# Designing a minibinder against UbiX

Target, the bacterial flavin prenyltransferase UbiX: MHVMPQPQTQTRRVIVAITGASGSIYGIRLLELMRPLPDVETHLILSRSGRLTLSAEYDGSVADVEALADVVHAVGNIGAPPSSGSFQMHGMLIAPCSVRTASNIAYGNTGELISRAADVMLKERRGLVIAIRETPLHSGHLETLSKLSQLGAVIFPPVPSFYHRPQTLNDIVDQTCMRMLDQIDIAVQAAPRWGEAGGVRAIGGPEMD

Starting binder, 72 residues: SNDPDDPENAAFIRRLLRRFMEKVEELGDIPLEELADVVLDALERRGITDRDFQIRVFKEFFKAYAAERARR

Structure prediction before any mutation:
């Protein structure tokens, strides 16, 4: 029996913002993972400094990263569609998010498109994932992150998980990005999920005595 | 000017890199975003606004910064 796709499936628009903190690989990988999804339209915003820091961490060009997205918005274009609540956006991921960008969002400084779009996500009660990249953190940073969490943002430091026994840096990045996308209800198979790997419990089980 | 082959720009960028490396030696670790801001602000004050030119300069500064940190 064949199940035909519903002809009215809504396209889900997702913002990926890349700021100047270390970790542009996370934003790039989010775009790559969403690229084959037929019901997702990606919108990329590079911060002013993020454009430069990306170029330092990525072997390809900034144009190559922009080509991964369906739509690119200039960070200075505060009139672009992501600035309006009437433009239906499914979710937003800021990866990496610098403490400067986190502070701008937390305190309503919406002078550029990333902070403006994030403010719209918060007021419309849409998913906002903040992959904060700063270590160590002082109490002022923690207060900022607490405020963002109280406003409804998901604070998602890109801390590695090891339960899937990663063998490469890409394995860590894939698992982290998969979990970030879970926060906005976008499932990808970028890494094993707990319990789906199968036979872990079989090793060293009761019959091994 | 936005001409990467202009000798006046080359001289400016060399002086900027020297002052930058003196700051790195004095201050130690500098957050990557702050490093990008310093370079961008200096270039834009000079009138260097071309994106590809700015990226080229930043890569040179980052390479020098990373090499200095690796010596520690």
């Amino acid at each position: 029996m064949h199940v035909m796709p519903q002809p009215q499936t809504q396209t889900r628009r997702v913002i990926v913002a890349i700021t100047g903190a270390s970790g542009s690989i996370y934003g790039i990988r989010l775009l790559e993972l969403m690229r084959p999804l037929p019901d997702v339209e990606t919108h990329l915003i590079l911060s002013r400094s993020g454009r430069l820091t990306l170029s330092a961490e990525y072997d390809g060009s900034v144009a190559d990263v922009e080509a991964l997205a369906d739509v690119v918005h200039a960070v200075g274009n505060i009139g672009a569609p992501p600035s309006s609540g009437s433009f239906q956006m499914h979710g937003m991921l800021i990866a990496p998010c610098s403490v400067r960008t986190a502070s701008n969002i937390a305190y309503g400084n919406t002078g550029e498109l990333i902070s403006r779009a994030a403010d719209v996500m918060l007021k419309e009660r849409r998913g906002l994932v903040i992959a904060i990249r700063e270590t160590p953190l002082h109490s002022g940073h923690l207060e900022t992150l607490s405020k963002l969490s109280q406003l409804g943002a998901v604070i998602f430091p890109p801390v590695p998980s090891f339960y899937h026994r990663p063998q490469t840096l890409n394995d860590i990045v894939d698992q982290t990005c998969m979990r970030m996308l879970d926060q906005i209800d976008i499932a990808v198979q970028a890494a094993p999920r707990w319990g789906e790997a199968g036979g872990v419990r079989a090793i060293g089980g009761p019959e091994m005595d | 000017s936005n001409d990467p082959d202009d000798p006046e720009n080359a001289a400016f960028i060399r002086r900027l890199l020297r002052r930058f490396m003196e700051k790195v030696e004095e201050l130690g670790d500098i957050p990557l975003e702050e490093l990008a801001d310093v370079v961008l602000d200096a270039l834009e004050r000079r009138g260097i606004t071309d994106r590809d030119f700015q990226i080229r300069v930043f890569k040179e500064f980052f390479k020098a910064y990373a090499a200095e940190r690796a010596r520690r």

The site on the target comprised helical residues Arg48, Ser49, Arg51, Leu52, Thr53, Ser55, Ala56, Glu57, Val62 and Arg100, with loop residues Gly20, Ser22 and Ser98. All structures and binding effects here came from computation rather than measurement. Each step mutated the reference, meaning the best design so far. The first reference was the starting binder, which had no reliable bound pose.

## Helix 3 and the target's Arg51

The first step, R51E+A66Q, changed the binder's Arg51 and Ala66 in helix 3, whose contacts could not yet be assigned. In the computational screen, the pair was predicted to strengthen binding greatly, and it became the reference. Glu51 lay against the target's Arg51 and formed a salt bridge, while Gln66 found no lasting partner. Turning repulsion into attraction was a plausible explanation, although neither mutation was tested alone.

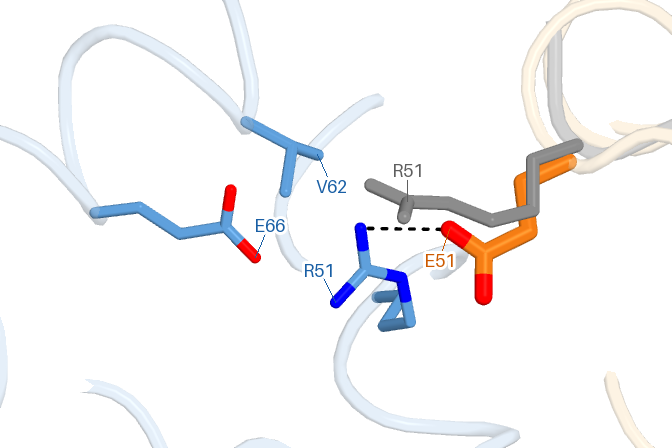
R51E near target Arg51, Val62 and Glu66, with the old side chain gray, the new one orange and target residues blue. Each close-up shows one of several predicted models, with close polar atoms joined by dashes; the description keeps to bonds found in a majority of the models.

## Helix 2 and its neighbors

Next came L32D+E33T+D41A+E51D. The binder's Leu32 had rested on target Thr53, Asp41 had grazed Arg48, and Glu51 had paired with Arg51. Glu33 had touched Gly20, hydrogen-bonded to Ser49 and Ser98, and formed a salt bridge with Arg100. Next to the reference, this variant was predicted to bind worse. Asp32 reached Ser22 and paired with Arg133, and Asp51 kept its salt bridge, but Thr33 only brushed the target and Ala41 lost touch. New contacts elsewhere apparently could not repay the loss of Glu33's network and Ala36's packing on target Leu52.

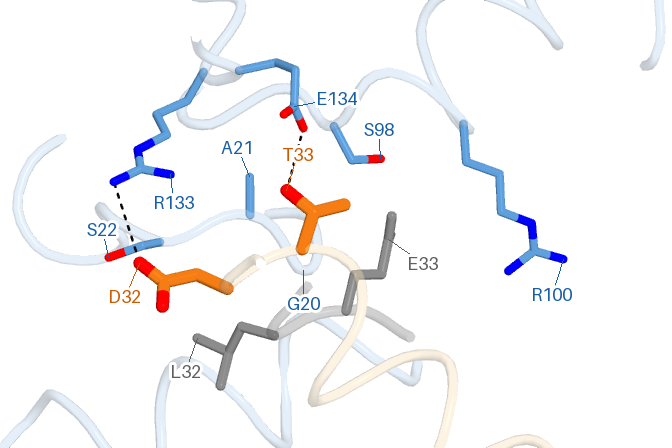
E33T and L32D near target Gly20, Ser22, Ser98, Arg100 and Arg133.

A36N+E44D altered the binder's Ala36, which sat against target Ser49 and Leu52, and Glu44, which paired with Arg48. As a result, predicted affinity fell sharply. No dependable pose remained. Asparagine may have crowded a snug spot, or the shorter aspartate may have fallen short of Arg48.

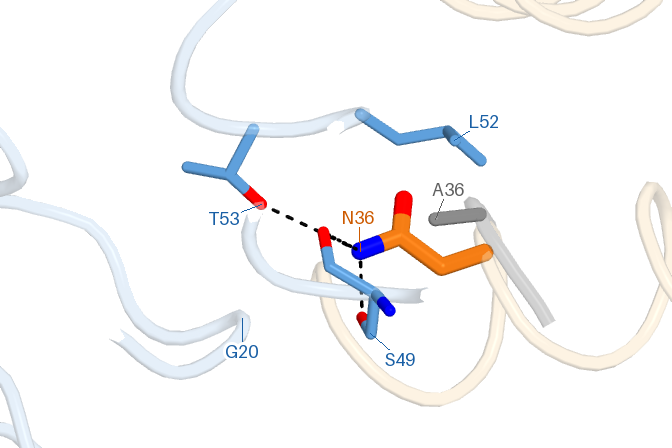
A36N near target Gly20, Ser49, Leu52 and Thr53.

L32A+L40P+E51Q+F62M replaced the binder's Leu32 (on target Thr53), Leu40 (on Arg48 and Leu52), Glu51 (on Arg51) and Phe62 (on Ala56). The screen predicted much weaker binding. The complex could not be placed with confidence. Proline likely disrupted helix 2, though reduced packing and a lost charge could also have contributed.

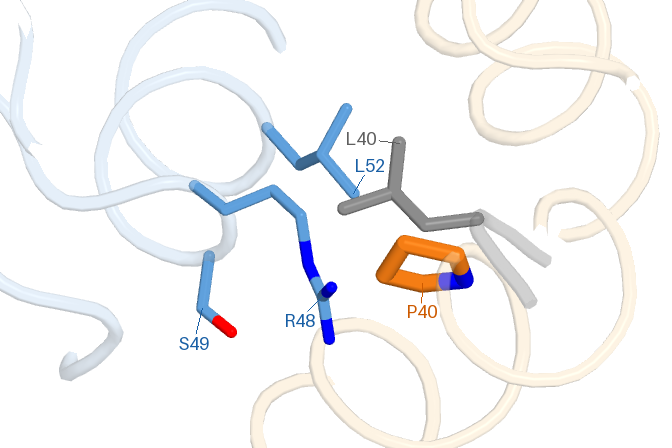
L40P near target Arg48, Ser49 and Leu52.

P31S changed a binder loop residue just before helix 2, where proline had made no persistent target contact. The variant was predicted to bind far better than the reference and replaced it. Ser31 did not engage the target either, but the neighboring Leu32 now reached target Ala56. A more flexible loop may have let the start of the helix settle closer.

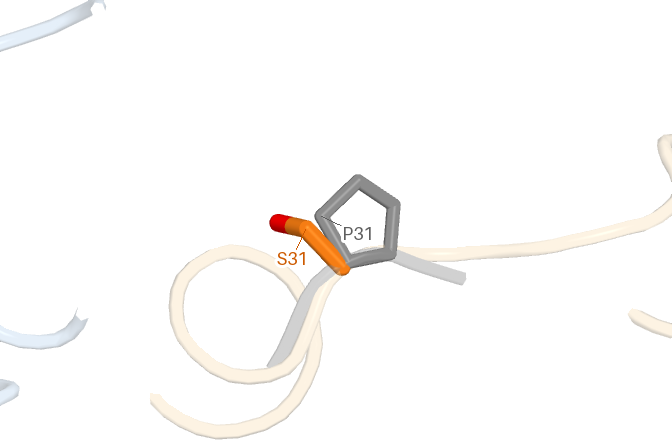
P31S, with no target residue close enough to draw.

## The target's arginines

D37P+E44K replaced acids in binder helix 2: Asp37, paired with target Arg100, and Glu44, paired with Arg48. Modelled affinity dropped steeply as a result. No credible pose survived, perhaps because both salt bridges were removed while a proline entered the helix.

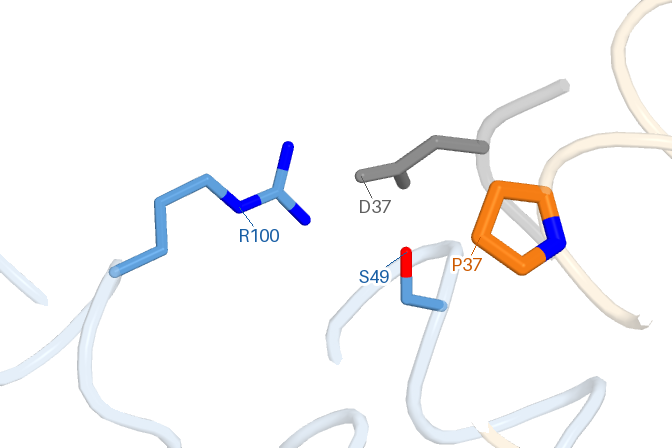
D37P near target Ser49 and Arg100.

In L40F+E44D+E51K+I55V, the binder's Leu40 and Ile55 had both touched target Leu52, with Leu40 also against Arg48. Glu44 and Glu51 had paired with Arg48 and Arg51. The screen predicted a large loss of binding. The pose became uncertain. Lys51 restored a positive charge at that position, a plausible liability, but the altered packing and shortened acid could not be excluded.

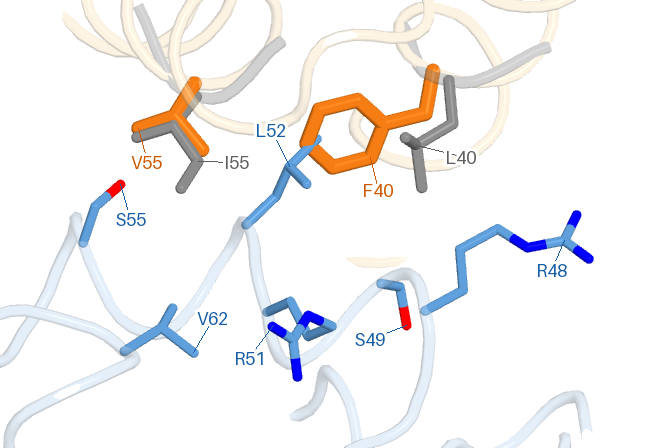
L40F and I55V laid onto the earlier design's pose, near target Arg48, Arg51, Leu52 and Ser55.

E44K alone then reversed the charge of the binder glutamate paired with target Arg48. Compared with the reference, it was predicted to bind worse. Lys44 sat close to Arg48, so repulsion had probably replaced attraction. Because this variant kept a pose, Pro37 had likely added to the damage in D37P+E44K.

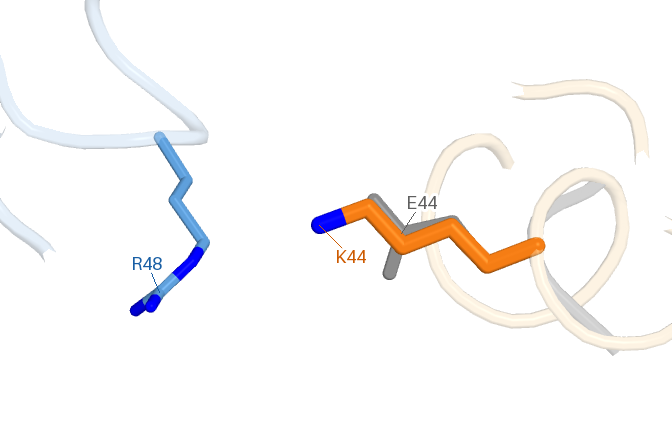
E44K beside target Arg48.

S31G+E51Q+Q66E+R69L changed the binder's Glu51, the partner of target Arg51, along with Ser31, Gln66 and Arg69, which had no regular contacts. With these mutations, computed affinity decreased greatly. Gln51 still leaned on Arg51 but could form no salt bridge, and Leu32 slipped off target Ala56. Either loss might have mattered; the other new residues stayed clear of the target.

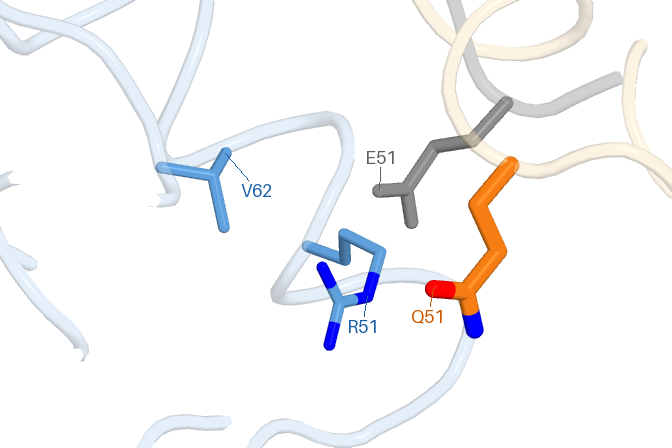
E51Q near target Arg51 and Val62.

L32V+E44K+E51M+K59I replaced the binder's Leu32 (on target Thr53 and Ala56), Glu44 (paired with Arg48), Glu51 (paired with Arg51) and Lys59 (on Ser55). In the screen, the set was predicted to weaken binding severely. No convincing pose emerged. The other mutations apparently compounded the known cost of E44K.

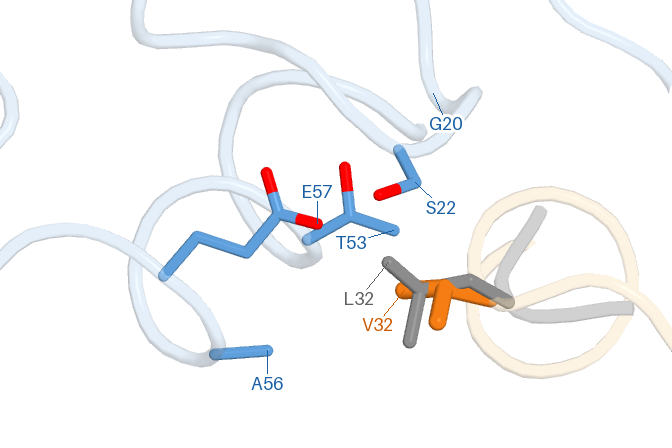
L32V laid onto the earlier design's pose, near target Gly20, Ser22, Thr53, Ala56 and Glu57.

## The margins of the interface

L27E+A42G+R45E+D50N changed binder Leu27 in helix 1, Ala42 and Arg45 in helix 2, and Asp50 in a loop, none of which had held a target contact. The variant was predicted to bind better than the reference and was carried forward. The new residues also stayed off the target, but binder Val39 now met target Leu52. A small shift in helix packing, or a more negative charge near the arginines, might have helped; the contacts did not settle the cause.

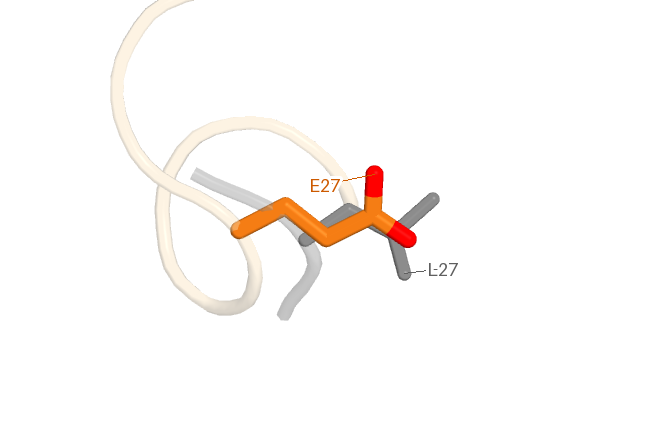
L27E, with no target residue near enough to draw.

D41E lengthened the binder's Asp41, which by now formed a salt bridge with target Arg48. Predicted affinity held about level, and the reference was kept. Glu41 made no sustained contact, suggesting that this bridge was dispensable while binder Glu44 also served Arg48.

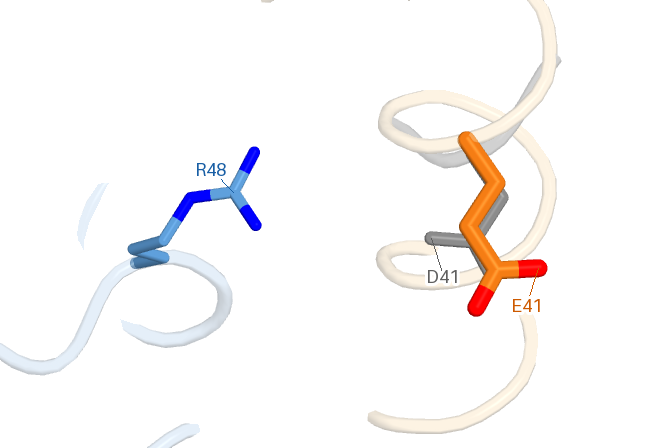
D41E beside target Arg48.

## The surface around target Leu52 and Ala56

L32Y enlarged the binder leucine lying on target Thr53 and Ala56. The screen predicted weaker binding. Tyr32 touched Ser22, Thr53 and Glu57 and hydrogen-bonded to the Thr53 backbone, yet neither it nor binder Phe62 now contacted Ala56. The ring probably displaced a closer nonpolar fit, so added contacts were no guarantee of improvement.

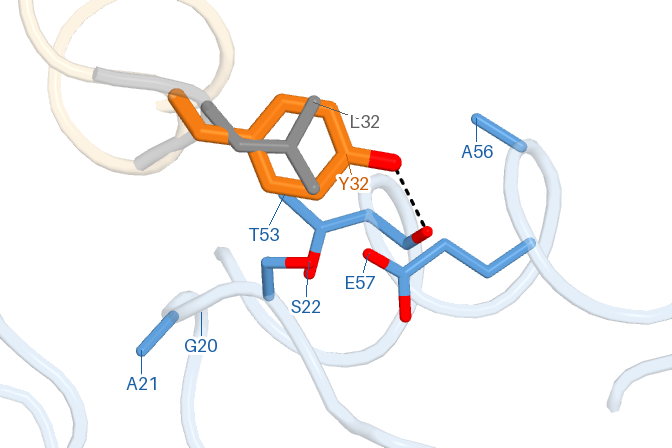
L32Y near target Ser22, Thr53, Ala56 and Glu57.

K59A trimmed the lysine in binder helix 3 that had rested against target Ser55. Next to the reference, the variant was expected to bind worse. Ala59 no longer reached the target, suggesting that lysine's long side chain had supplied useful packing.

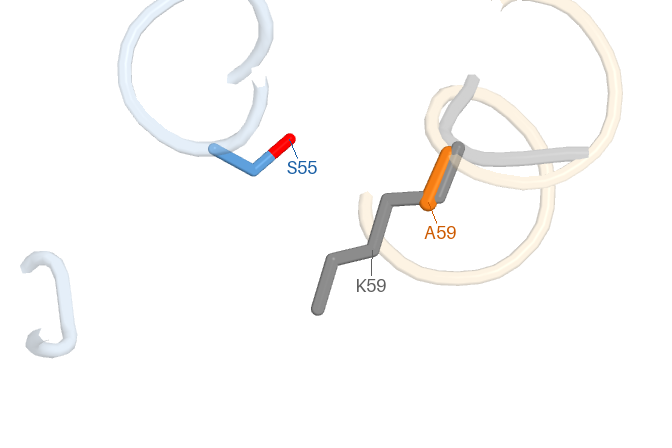
K59A beside target Ser55.

F58M+F62I removed aromatic rings from binder helix 3. Phe58 had spanned target Leu52, Thr53 and Ala56, and Phe62 had covered Ala56. As a result, modelled affinity fell a long way. Met58 retained only Leu52, while Ile62 still touched Ala56. Binder Leu32 and Ile55 shifted partners, and Lys59 left target Ser55. Together, the broad rings had probably held this whole surface in register.

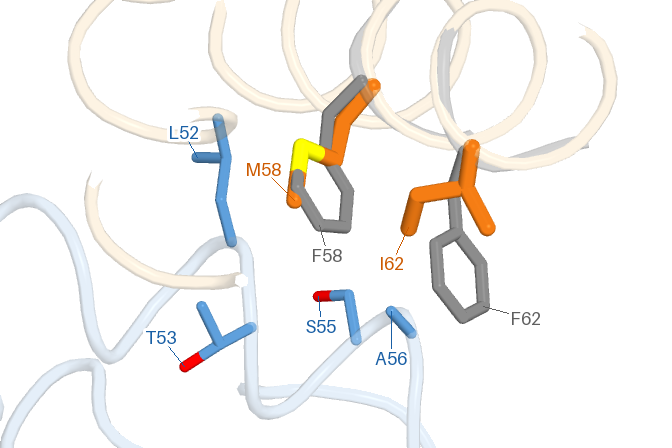
F58M and F62I near target Leu52, Thr53, Ser55 and Ala56.

V39T put a hydroxyl in place of a methyl group on the binder valine touching target Leu52. It was predicted in the screen to weaken binding. Thr39 kept the contact, so the likely cost was burying a polar group against a nonpolar side chain.

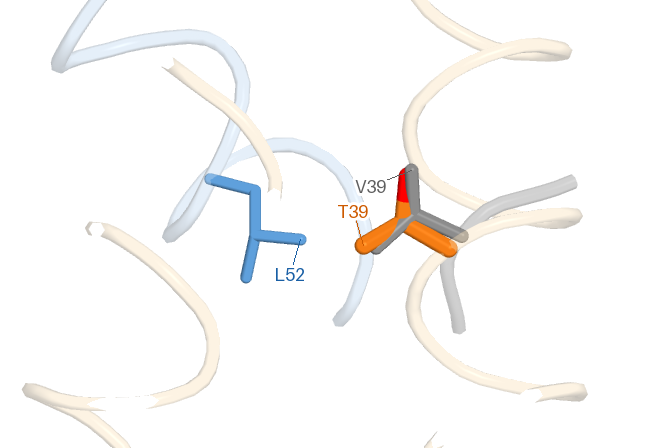
V39T beside target Leu52.

## Across helices 2 and 3

E33Y+E44W+I55Q+F58E replaced the binder's Glu33 (at target Gly20, Ser49, Ser98 and Arg100), Glu44 (at Arg48), Ile55 (on Leu52) and Phe58 (on Leu52, Thr53 and Ala56). This variant was predicted to bind far worse than the reference. It had no trustworthy pose, plausibly because aromatics had replaced salt-bridging acids while polar residues faced the nonpolar patch.

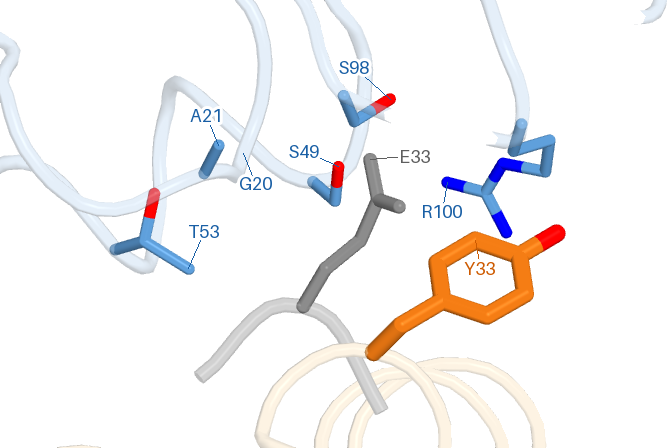
E33Y laid onto the earlier design's pose, near target Gly20, Ser49, Ser98 and Arg100.

V39A+L40F+D41E+E44H changed the binder's Val39 and Leu40, both on target Leu52, and Asp41 and Glu44, both paired with Arg48, which Leu40 also touched. Computed affinity decreased sharply as a result. No pose could be assigned reliably. D41E had been tolerated alone, so reshaped packing or the loss of Glu44 seemed likelier causes.

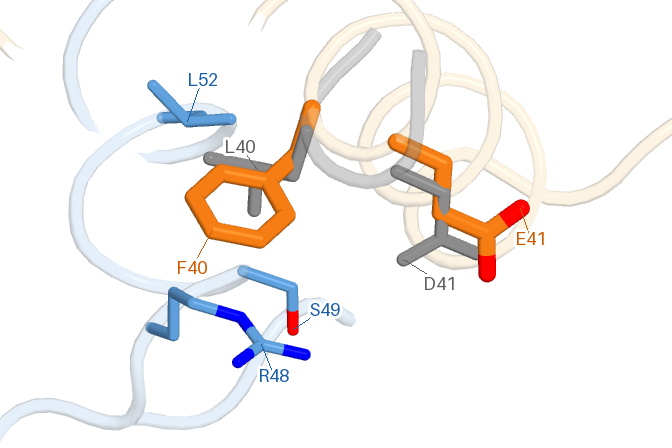
L40F and D41E near target Arg48, Ser49 and Leu52.

## What UbiX wants from a binder

The best design combined R51E+A66Q, P31S and L27E+A42G+R45E+D50N. It had a confidently modelled interface and was predicted to bind far better than the starting binder.

Final sequence: SNDPDDPENAAFIRRLLRRFMEKVEEEGDISLEELADVVLDGLEERGITNEDFQIRVFKEFFKAYQAERARR

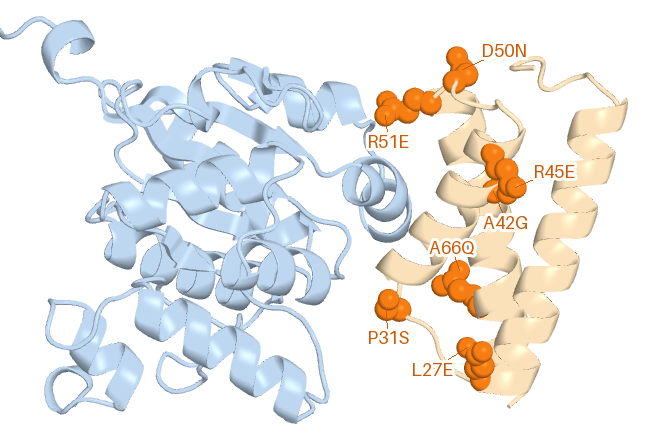
The whole final complex, with the target pale blue, the binder pale orange and side chains that differ from the start as orange spheres.

The predictions favored a nonpolar center over target Leu52, Thr53 and Ala56, built from the binder's Leu32, Ala36, Val39, Leu40, Ile55, Phe58 and Phe62, with the long Lys59 reaching target Ser55. Around it they favored acids facing the arginines: binder Glu33 and Asp37 at Arg100, Glu44 at Arg48, and Glu51 at Arg51. Glu33 also supplied hydrogen bonds to target Ser49 and Ser98. Binder position 41 accepted either acid, and serine was preferred to proline at 31.

Single mutations argued against a positive charge at binder position 44, tyrosine at 32, a polar group at 39 and a short side chain at 59. With less certainty, because the evidence came from combined mutations, the predictions also favored keeping both phenylalanines, preserving the acids at 33 and 51, and avoiding proline within helix 2.